The starting design was a 117-residue nanobody (VHH) set against a helix-turn-helix transcriptional regulator from Chloroflexota. Positions are numbered sequentially along each chain, without an antibody scheme.

Starting nanobody: QVQLQESGGGLVQAGGSLRLSCAASGSVDSIDLMGWYRQAPGKQRELVAVIADELTYYADSVKGRFTISRDNAKNTVYLQMDSLRPEDTAVYYCNAFDDSDDGEEYWGQGTQVTVSS

Target: MMTDYDDLTLYFKALAHPARLQILDMLRRGEVCVCHIETALRKRQPYVSQQLMLLREAGLVESRKEGLQVYYRLADTRIADILEATCGSLSHSEHKPLKDCPCPVCTAESVSA

Predicted starting complex, target first:
């Protein structure tokens, strides 16, 4: 099957942005709620939401609702391979709790000492 | 600072078309995202479309009828609105974010679109 280079170009253009790369890199550790993403990027909520909508439309992430929380995960298995090759292997397999994040993981997590 | 100027609103019959324009001036090299919101009377402002380079997003209510596009040489974003319906009646706002650490948000003054049945 011939590679569609126009589709491939659009795929890489979706990756070629600092905020989108940071989101995708974060999601290598598994899904997180949108509030965790907002806190980690330190960007305004509407900005993060628009970046996530662009990534979802490009097929790179998917979302699910659980209760009042919206969670995001990688939807394209190639992203982890690309980021490992360019950014290196993950130093930790789990998300770090964030101090100012109200999500259930960050408020309930106590895995540190 | 970024300044946004909308134009192209007006009165149109259902099934008709309009093209909105949003011209950006000022620190335009810092613009990261641009898009359109709309607010109908008595309702909350809602996202209509977003553009970043060649990437686009559309709200479900307008997908297939509206097209967002950008002319980088003119620093202008367009919203082509086809097959207009009375429920598309709203004030349409151009919106942009810069690439600063805070992600500053900028808005145009709004342009009225009225779709008669």
């Amino acid at each position: 099957m011939m590679t569609d280079y126009d589709d491939l170009t659009l795929y890489f253009k979706a990756l070629a942005h600092p905020a989108r790369l940071q989101i995708l890199d974060m999601l290598r550790r598994g899904e997180v709620c949108v509030c965790h993403i907002e806190t980690a990027l330190r960007k305004r909520q509407p900005y993060v939401s628009q970046q996530l909508m662009l990534l979802r439309e490009a097929g790179l992430v998917e979302s699910r609702k659980e209760g009042l929380q919206v969670y995001y995960r990688l939807a394209d298995t190639r992203i982890a391979d690309i980021l490992e090759a360019t950014c290196g292997s993950l130093s930790h397999s789990e998300h770090k709790p964030l101090k100012d994040c109200p999500c259930p993981v960050c408020t309930a997590e106590s895995v540190s000492a | 600072q970024v300044q946004l100027q909308e134009s192209g609103g007006g009165l149109v019959q259902a099934g008709g078309s309009l093209r909105l324009s949003c011209a950006a001036s000022g620190s335009v090299d810092s613009i990261d995202l641009m898009g359109w919101y709309r607010q109908a009377p008595g309702k909350q402002r809602e996202l209509v479309a977003v553009i970043a380079d060649e990437l686009t997003y559309y709200a479900d209510s307008v997908k297939g009828r509206f097209t967002i596009s950008r002319d980088n040489a003119k620093n202008t974003v367009y919203l082509q609105m086809d097959s207009l319906r009375p429920e598309d009646t709203a004030v349409y706002y151009c919106n942009a974010f810069d690439d600063s650490d805070d992600g500053e948000e900028y808005w145009g003054q709004g342009t009225q679109v009225t779709v008669s049945s």

The nanobody lay across the target helix running through Pro46, Tyr47, Gln50, Gln51, Met53 and Leu54. It packed there with Leu33, Leu47, Val50, Tyr57 and Phe97, and its framework Tyr37 hydrogen-bonded to target Gln50. At the edges, binder Glu54 and Lys63 formed salt bridges with target Lys13 and Glu57, respectively. All structures and effects on binding described here were computed, not measured.

The first trial, Tyr58Leu, was predicted to make the binder more potent. Neither side chain at this CDR2 position made steady contact with the target, so the interface offered no explanation. The variant became the parent sequence, the base for further mutations.

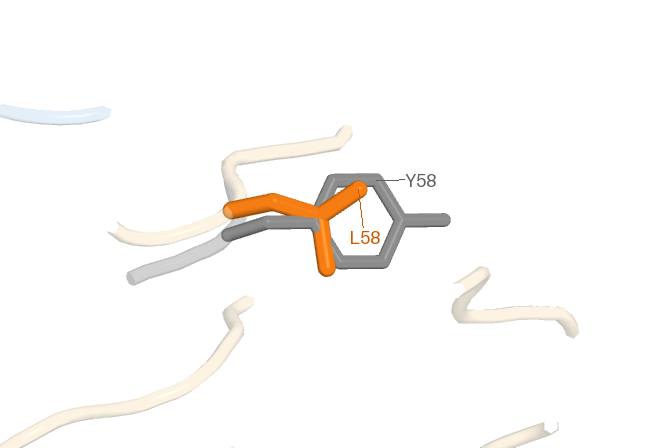
Tyr58Leu, with the old side chain gray and the new one orange; target residues, blue in these close-ups, are too distant to appear here. Each close-up shows one of several predicted models, with close polar atoms joined by dashes; the text goes by what most predictions agree on, which may be fewer bonds.

Leu33Gln/Ser100Glu left predicted binding about where it was. In CDR1, Leu33 had packed against target Tyr47 and Gln51, whereas glutamine hydrogen-bonded to Gln50 and Gln51. In CDR3, position 100 lost its backbone hydrogen bond to target Lys43. Gains and losses may have cancelled, and the parent sequence stood.

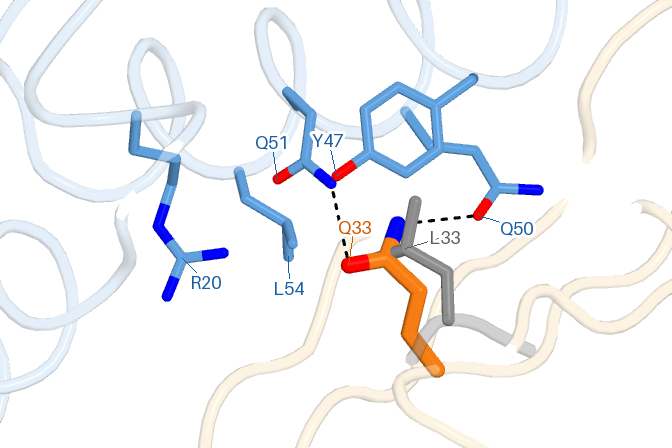
Leu33Gln beside target Tyr47, Gln50 and Gln51.

Modelling Asp99Glu/Gly103Asp suggested better binding. Neither original CDR3 residue had engaged the target much. The longer Glu99 reached target His17 with a hydrogen bond, while Asp103 formed a salt bridge with Lys43 and packed against Tyr47. Binder Asp32 gave up its bonds to His17 and Tyr47. Acids plausibly suited this lysine and histidine, though neither mutation could be credited alone. Both were carried forward.

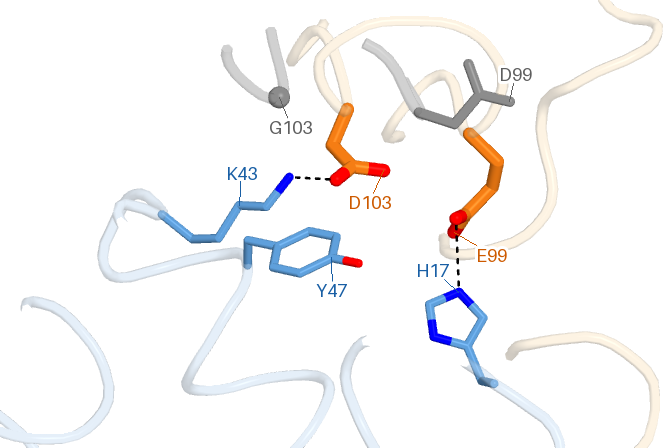
Asp99Glu/Gly103Asp with target His17, Lys43 and Tyr47.

For Val50Met/Thr56His in CDR2, the computed verdict was much worse binding. Methionine kept valine's contacts with target Gln50 and Leu54 and added Met53, while position 56 stayed peripheral. However, binder Leu33 lost target Gln51, binder Leu47 lost Gln50, and a salt bridge from binder Glu105 to Arg44 disappeared. Extra bulk may have displaced neighbouring side chains, but the two mutations were not separated.

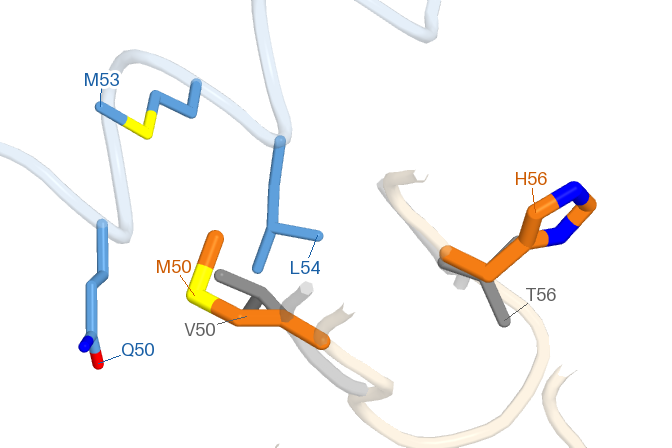
Val50Met/Thr56His near target Gln50, Met53 and Leu54.

With Asn95Pro in place, the binder was expected to bind less well. Asn95, at the base of CDR3, had hydrogen-bonded to target Gln50. Proline, which has no polar side chain and constrains the backbone, only grazed it, and binder Tyr37 lost its bond to Gln50 too. The target's amide probably needed these polar partners.

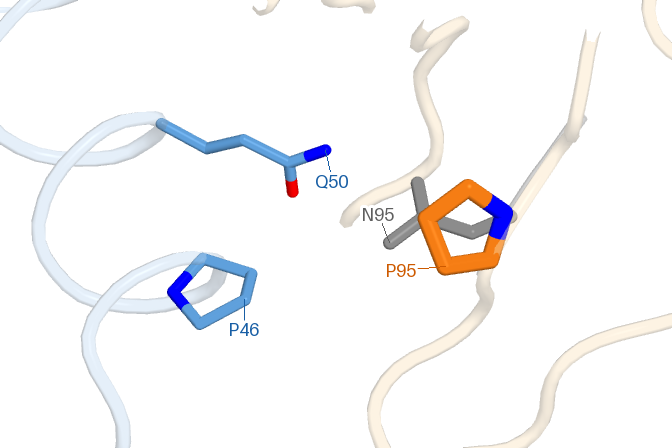
Asn95Pro with target Pro46 and Gln50.

The Asp103Gln variant performed on par with the parent sequence in the predictions and was not kept. Glutamine gave up the salt bridge to target Lys43 but packed against both Lys43 and Tyr47. A negative charge was apparently dispensable if the side chain still reached these residues.

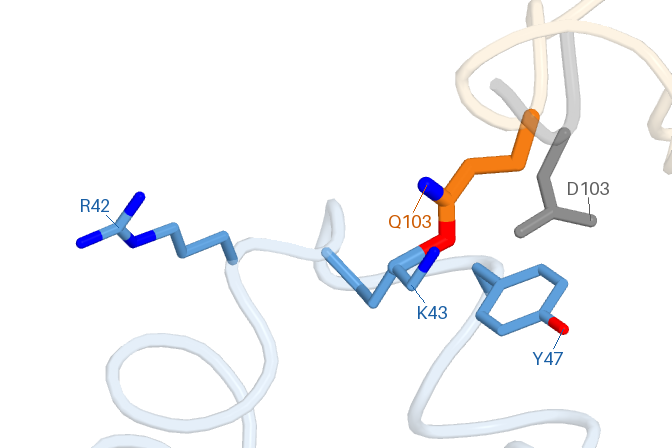
Asp103Gln beside target Arg42, Lys43 and Tyr47.

Ser30Gly was predicted to strengthen binding, and it joined the parent sequence. This CDR1 position had no steady target contact before or after, although binder Asp103 gained a hydrogen bond to target Tyr47. Glycine's backbone freedom may have let the loops settle differently, but any such effect was indirect.

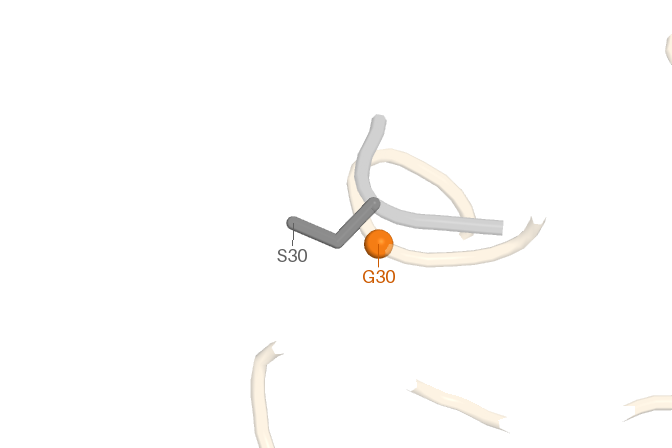
Ser30Gly, with no target residue near enough to draw.

Glu54Ile moved predicted binding in neither direction. The CDR2 glutamate had packed against target Lys13 and formed a salt bridge with it. Isoleucine packed against Lys13 and Leu10, while the neighbouring binder Asp53 took over the salt bridge, which may explain the tolerance. The parent sequence kept its glutamate.

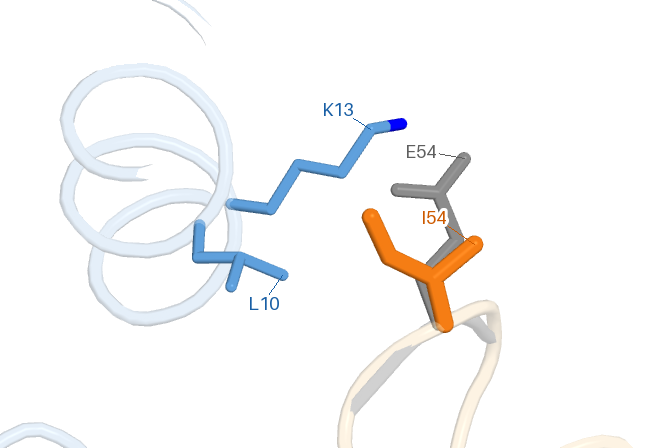
Glu54Ile with target Leu10 and Lys13.

The calculation for Leu33Val pointed to poorer binding. Leucine had spanned target Tyr47, Gln50 and Gln51, but the shorter valine reached only Tyr47. Binder Asp32 regained its bonds to His17 and Tyr47, while binder Glu99, Asp102 and Asp103 lost polar links to target His17, Lys43 and Tyr47, respectively. Leucine's length seemed to help seat both loops.

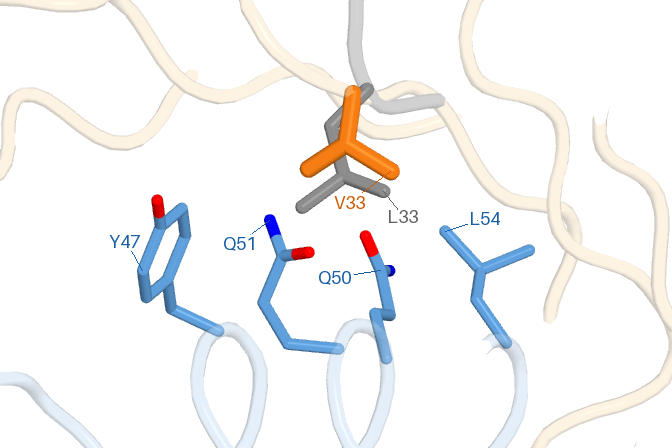
Leu33Val facing target Tyr47, Gln50, Gln51 and Leu54.

Gly35Tyr sharply worsened computed binding. This CDR1 glycine had only brushed target Gln50. Tyrosine packed against it, but binder Asn95 lost its hydrogen bond to Gln50 and binder Leu33 came away from Gln51. The ring probably crowded a site that was already well arranged.

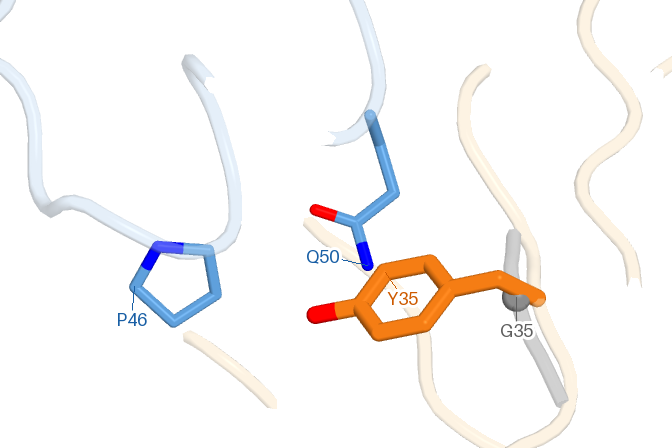
Gly35Tyr near target Pro46 and Gln50.

With Leu33Pro/Asp103Gly, the binder was expected to bind far more weakly. Proline retained target Tyr47 and Gln50 but missed Gln51. Glycine surrendered aspartate's salt bridge to target Lys43, its hydrogen bond to Tyr47 and its packing against both. With both loops losing contacts, this trial alone could not divide the cost.

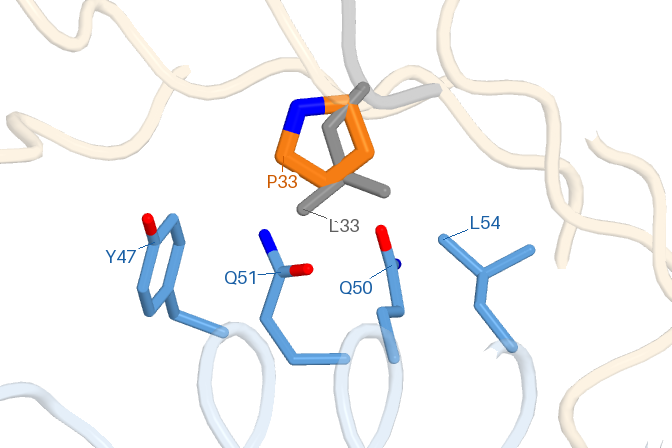
Leu33Pro beside target Tyr47, Gln50 and Gln51.

The Leu55Trp variant fell below the parent sequence in predicted binding. The CDR2 leucine had rested on target Lys13 and Ala14. Tryptophan kept Ala14 and exchanged Lys13 for Leu10 and Ala58, and binder Tyr37, Asp102 and Trp107 gained contacts elsewhere. The contacts did not explain the decline, though the large ring may have fitted this patch less comfortably.

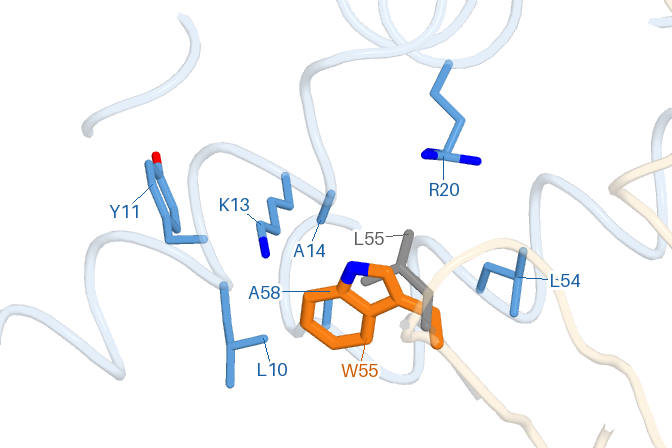
Leu55Trp among target Leu10, Lys13, Ala14 and Ala58.

Leu33Tyr/Ala52Ser was predicted to make the binder much less potent. Tyrosine hydrogen-bonded to target His17, Arg20 and Gln51 and packed against His17, Gln51 and Leu54, but abandoned leucine's contacts with Tyr47 and Gln50. Ser52 in CDR2, like alanine, scarcely met target Leu54, and binder Asp103 lost its hydrogen bond to Tyr47. The new bonds may have been a poor exchange for the original packing, although serine's share was unknown.

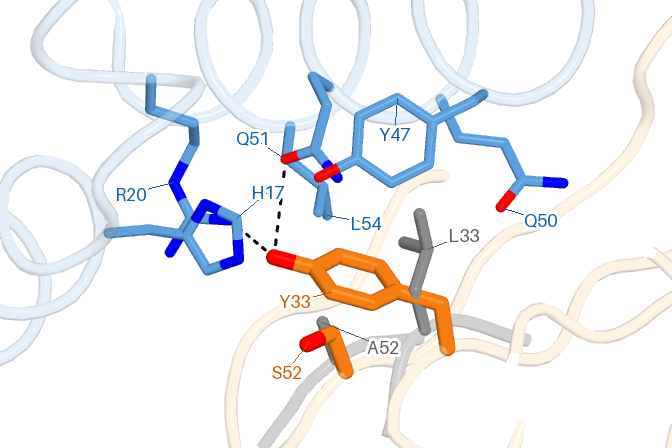
Leu33Tyr/Ala52Ser with target His17, Arg20, Tyr47, Gln51 and Leu54.

Gly35Ser/Ala52Val sent predicted binding downward. Both positions had been at the margin of contact. Serine now hydrogen-bonded to target Gln50 and valine packed against Leu54, yet binder Leu33 lost Gln51 and binder Asp103 lost its bond to Tyr47. Even modest enlargement may have disturbed the fit, though either mutation could have been responsible.

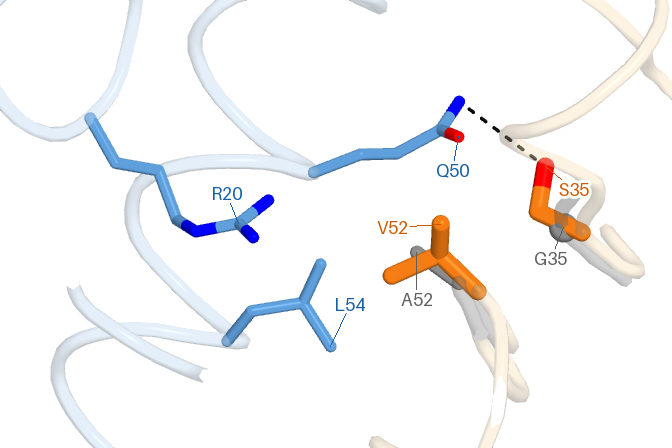
Gly35Ser/Ala52Val near target Arg20, Gln50 and Leu54.

Modelling Tyr57Val suggested essentially unchanged binding, and the parent sequence stood. The CDR2 tyrosine had packed against target Met53, while valine contacted Met53, Leu54 and Glu57. Nonpolar cover for the methionine apparently did not require an aromatic ring.

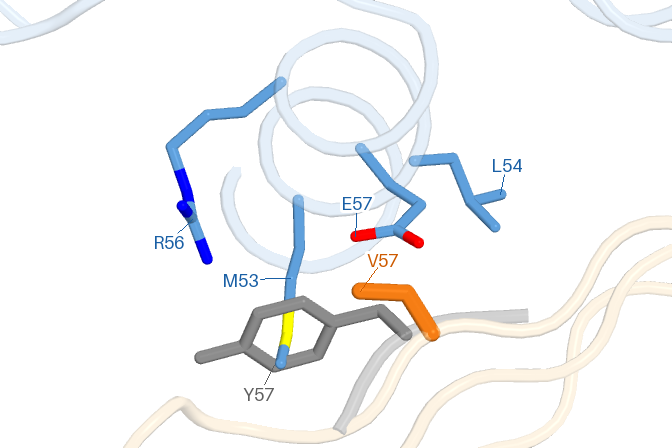
Tyr57Val with target Met53, Leu54, Arg56 and Glu57.

For Leu33Pro alone, the computed verdict was weaker binding. Proline again missed target Gln51. Binder Glu99 picked up Tyr47, but binder Leu47, Asp102 and Asp103 lost links to target Gln50, Lys43 and Tyr47, respectively. The decline was milder than for Leu33Pro/Asp103Gly on the same parent sequence, implying that removing the side chain at 103 had added its own cost.

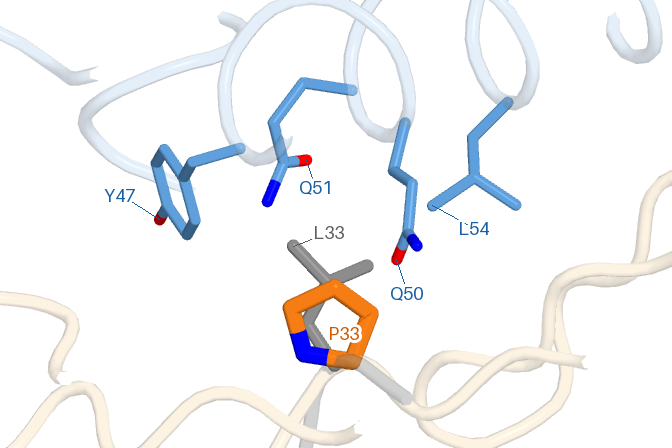
Leu33Pro facing target Tyr47, Gln50, Gln51 and Leu54.

With Asp29Ser in place, the binder was expected to bind about the same. Neither residue at this CDR1 position made steady target contact, and new packing between binder Leu47 and target Met53 brought no clear benefit. The mutation was not retained.

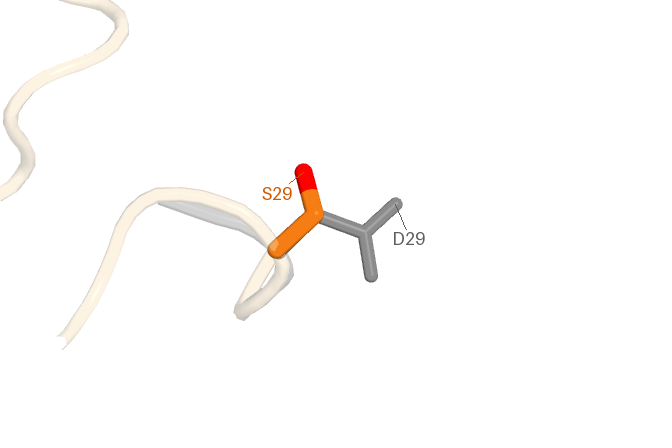
Asp29Ser, with no target residue within drawing distance.

The best design therefore carried Ser30Gly/Tyr58Leu/Asp99Glu/Gly103Asp. Its predicted binding was far better than that of the start, and its interface was modelled with confidence.

Final nanobody: QVQLQESGGGLVQAGGSLRLSCAASGSVDGIDLMGWYRQAPGKQRELVAVIADELTYLADSVKGRFTISRDNAKNTVYLQMDSLRPEDTAVYYCNAFDESDDDEEYWGQGTQVTVSS

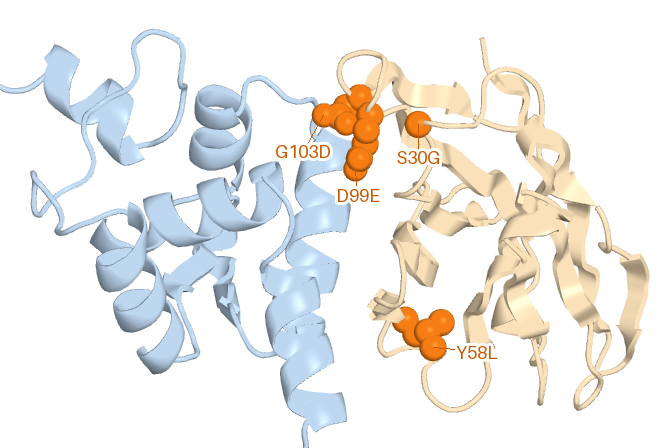
The final complex, with the target pale blue, the binder pale orange and the side chains that differ from the start as orange spheres.

The predictions favored a close fit around target Tyr47, Gln50 and Gln51. Leucine at binder position 33 spanned all three, and only glutamine, tested alongside another mutation, kept pace. Binder Asn95 and Tyr37 supplied hydrogen bonds to Gln50, with Leu47, Val50 and Phe97 packing around it. Toward target His17 and Lys43, the favored CDR3 offered Glu99, Asp102 and a polar side chain at 103, either aspartate or glutamine. Binder positions 54 and 57 tolerated branched aliphatic residues, and away from the interface Gly30 and Leu58 were preferred for reasons the contacts left unclear.

The predictions argued against valine or proline at binder position 33, proline at 95, glycine at 103, tyrosine at 35 and tryptophan at 55. Paired mutations that enlarged 33, 35, 50 or 52 also fared poorly. On this target, new contacts near Gln50 tended to come at the expense of existing ones, so the favored approach was to preserve that core and extend polar side chains at its rim.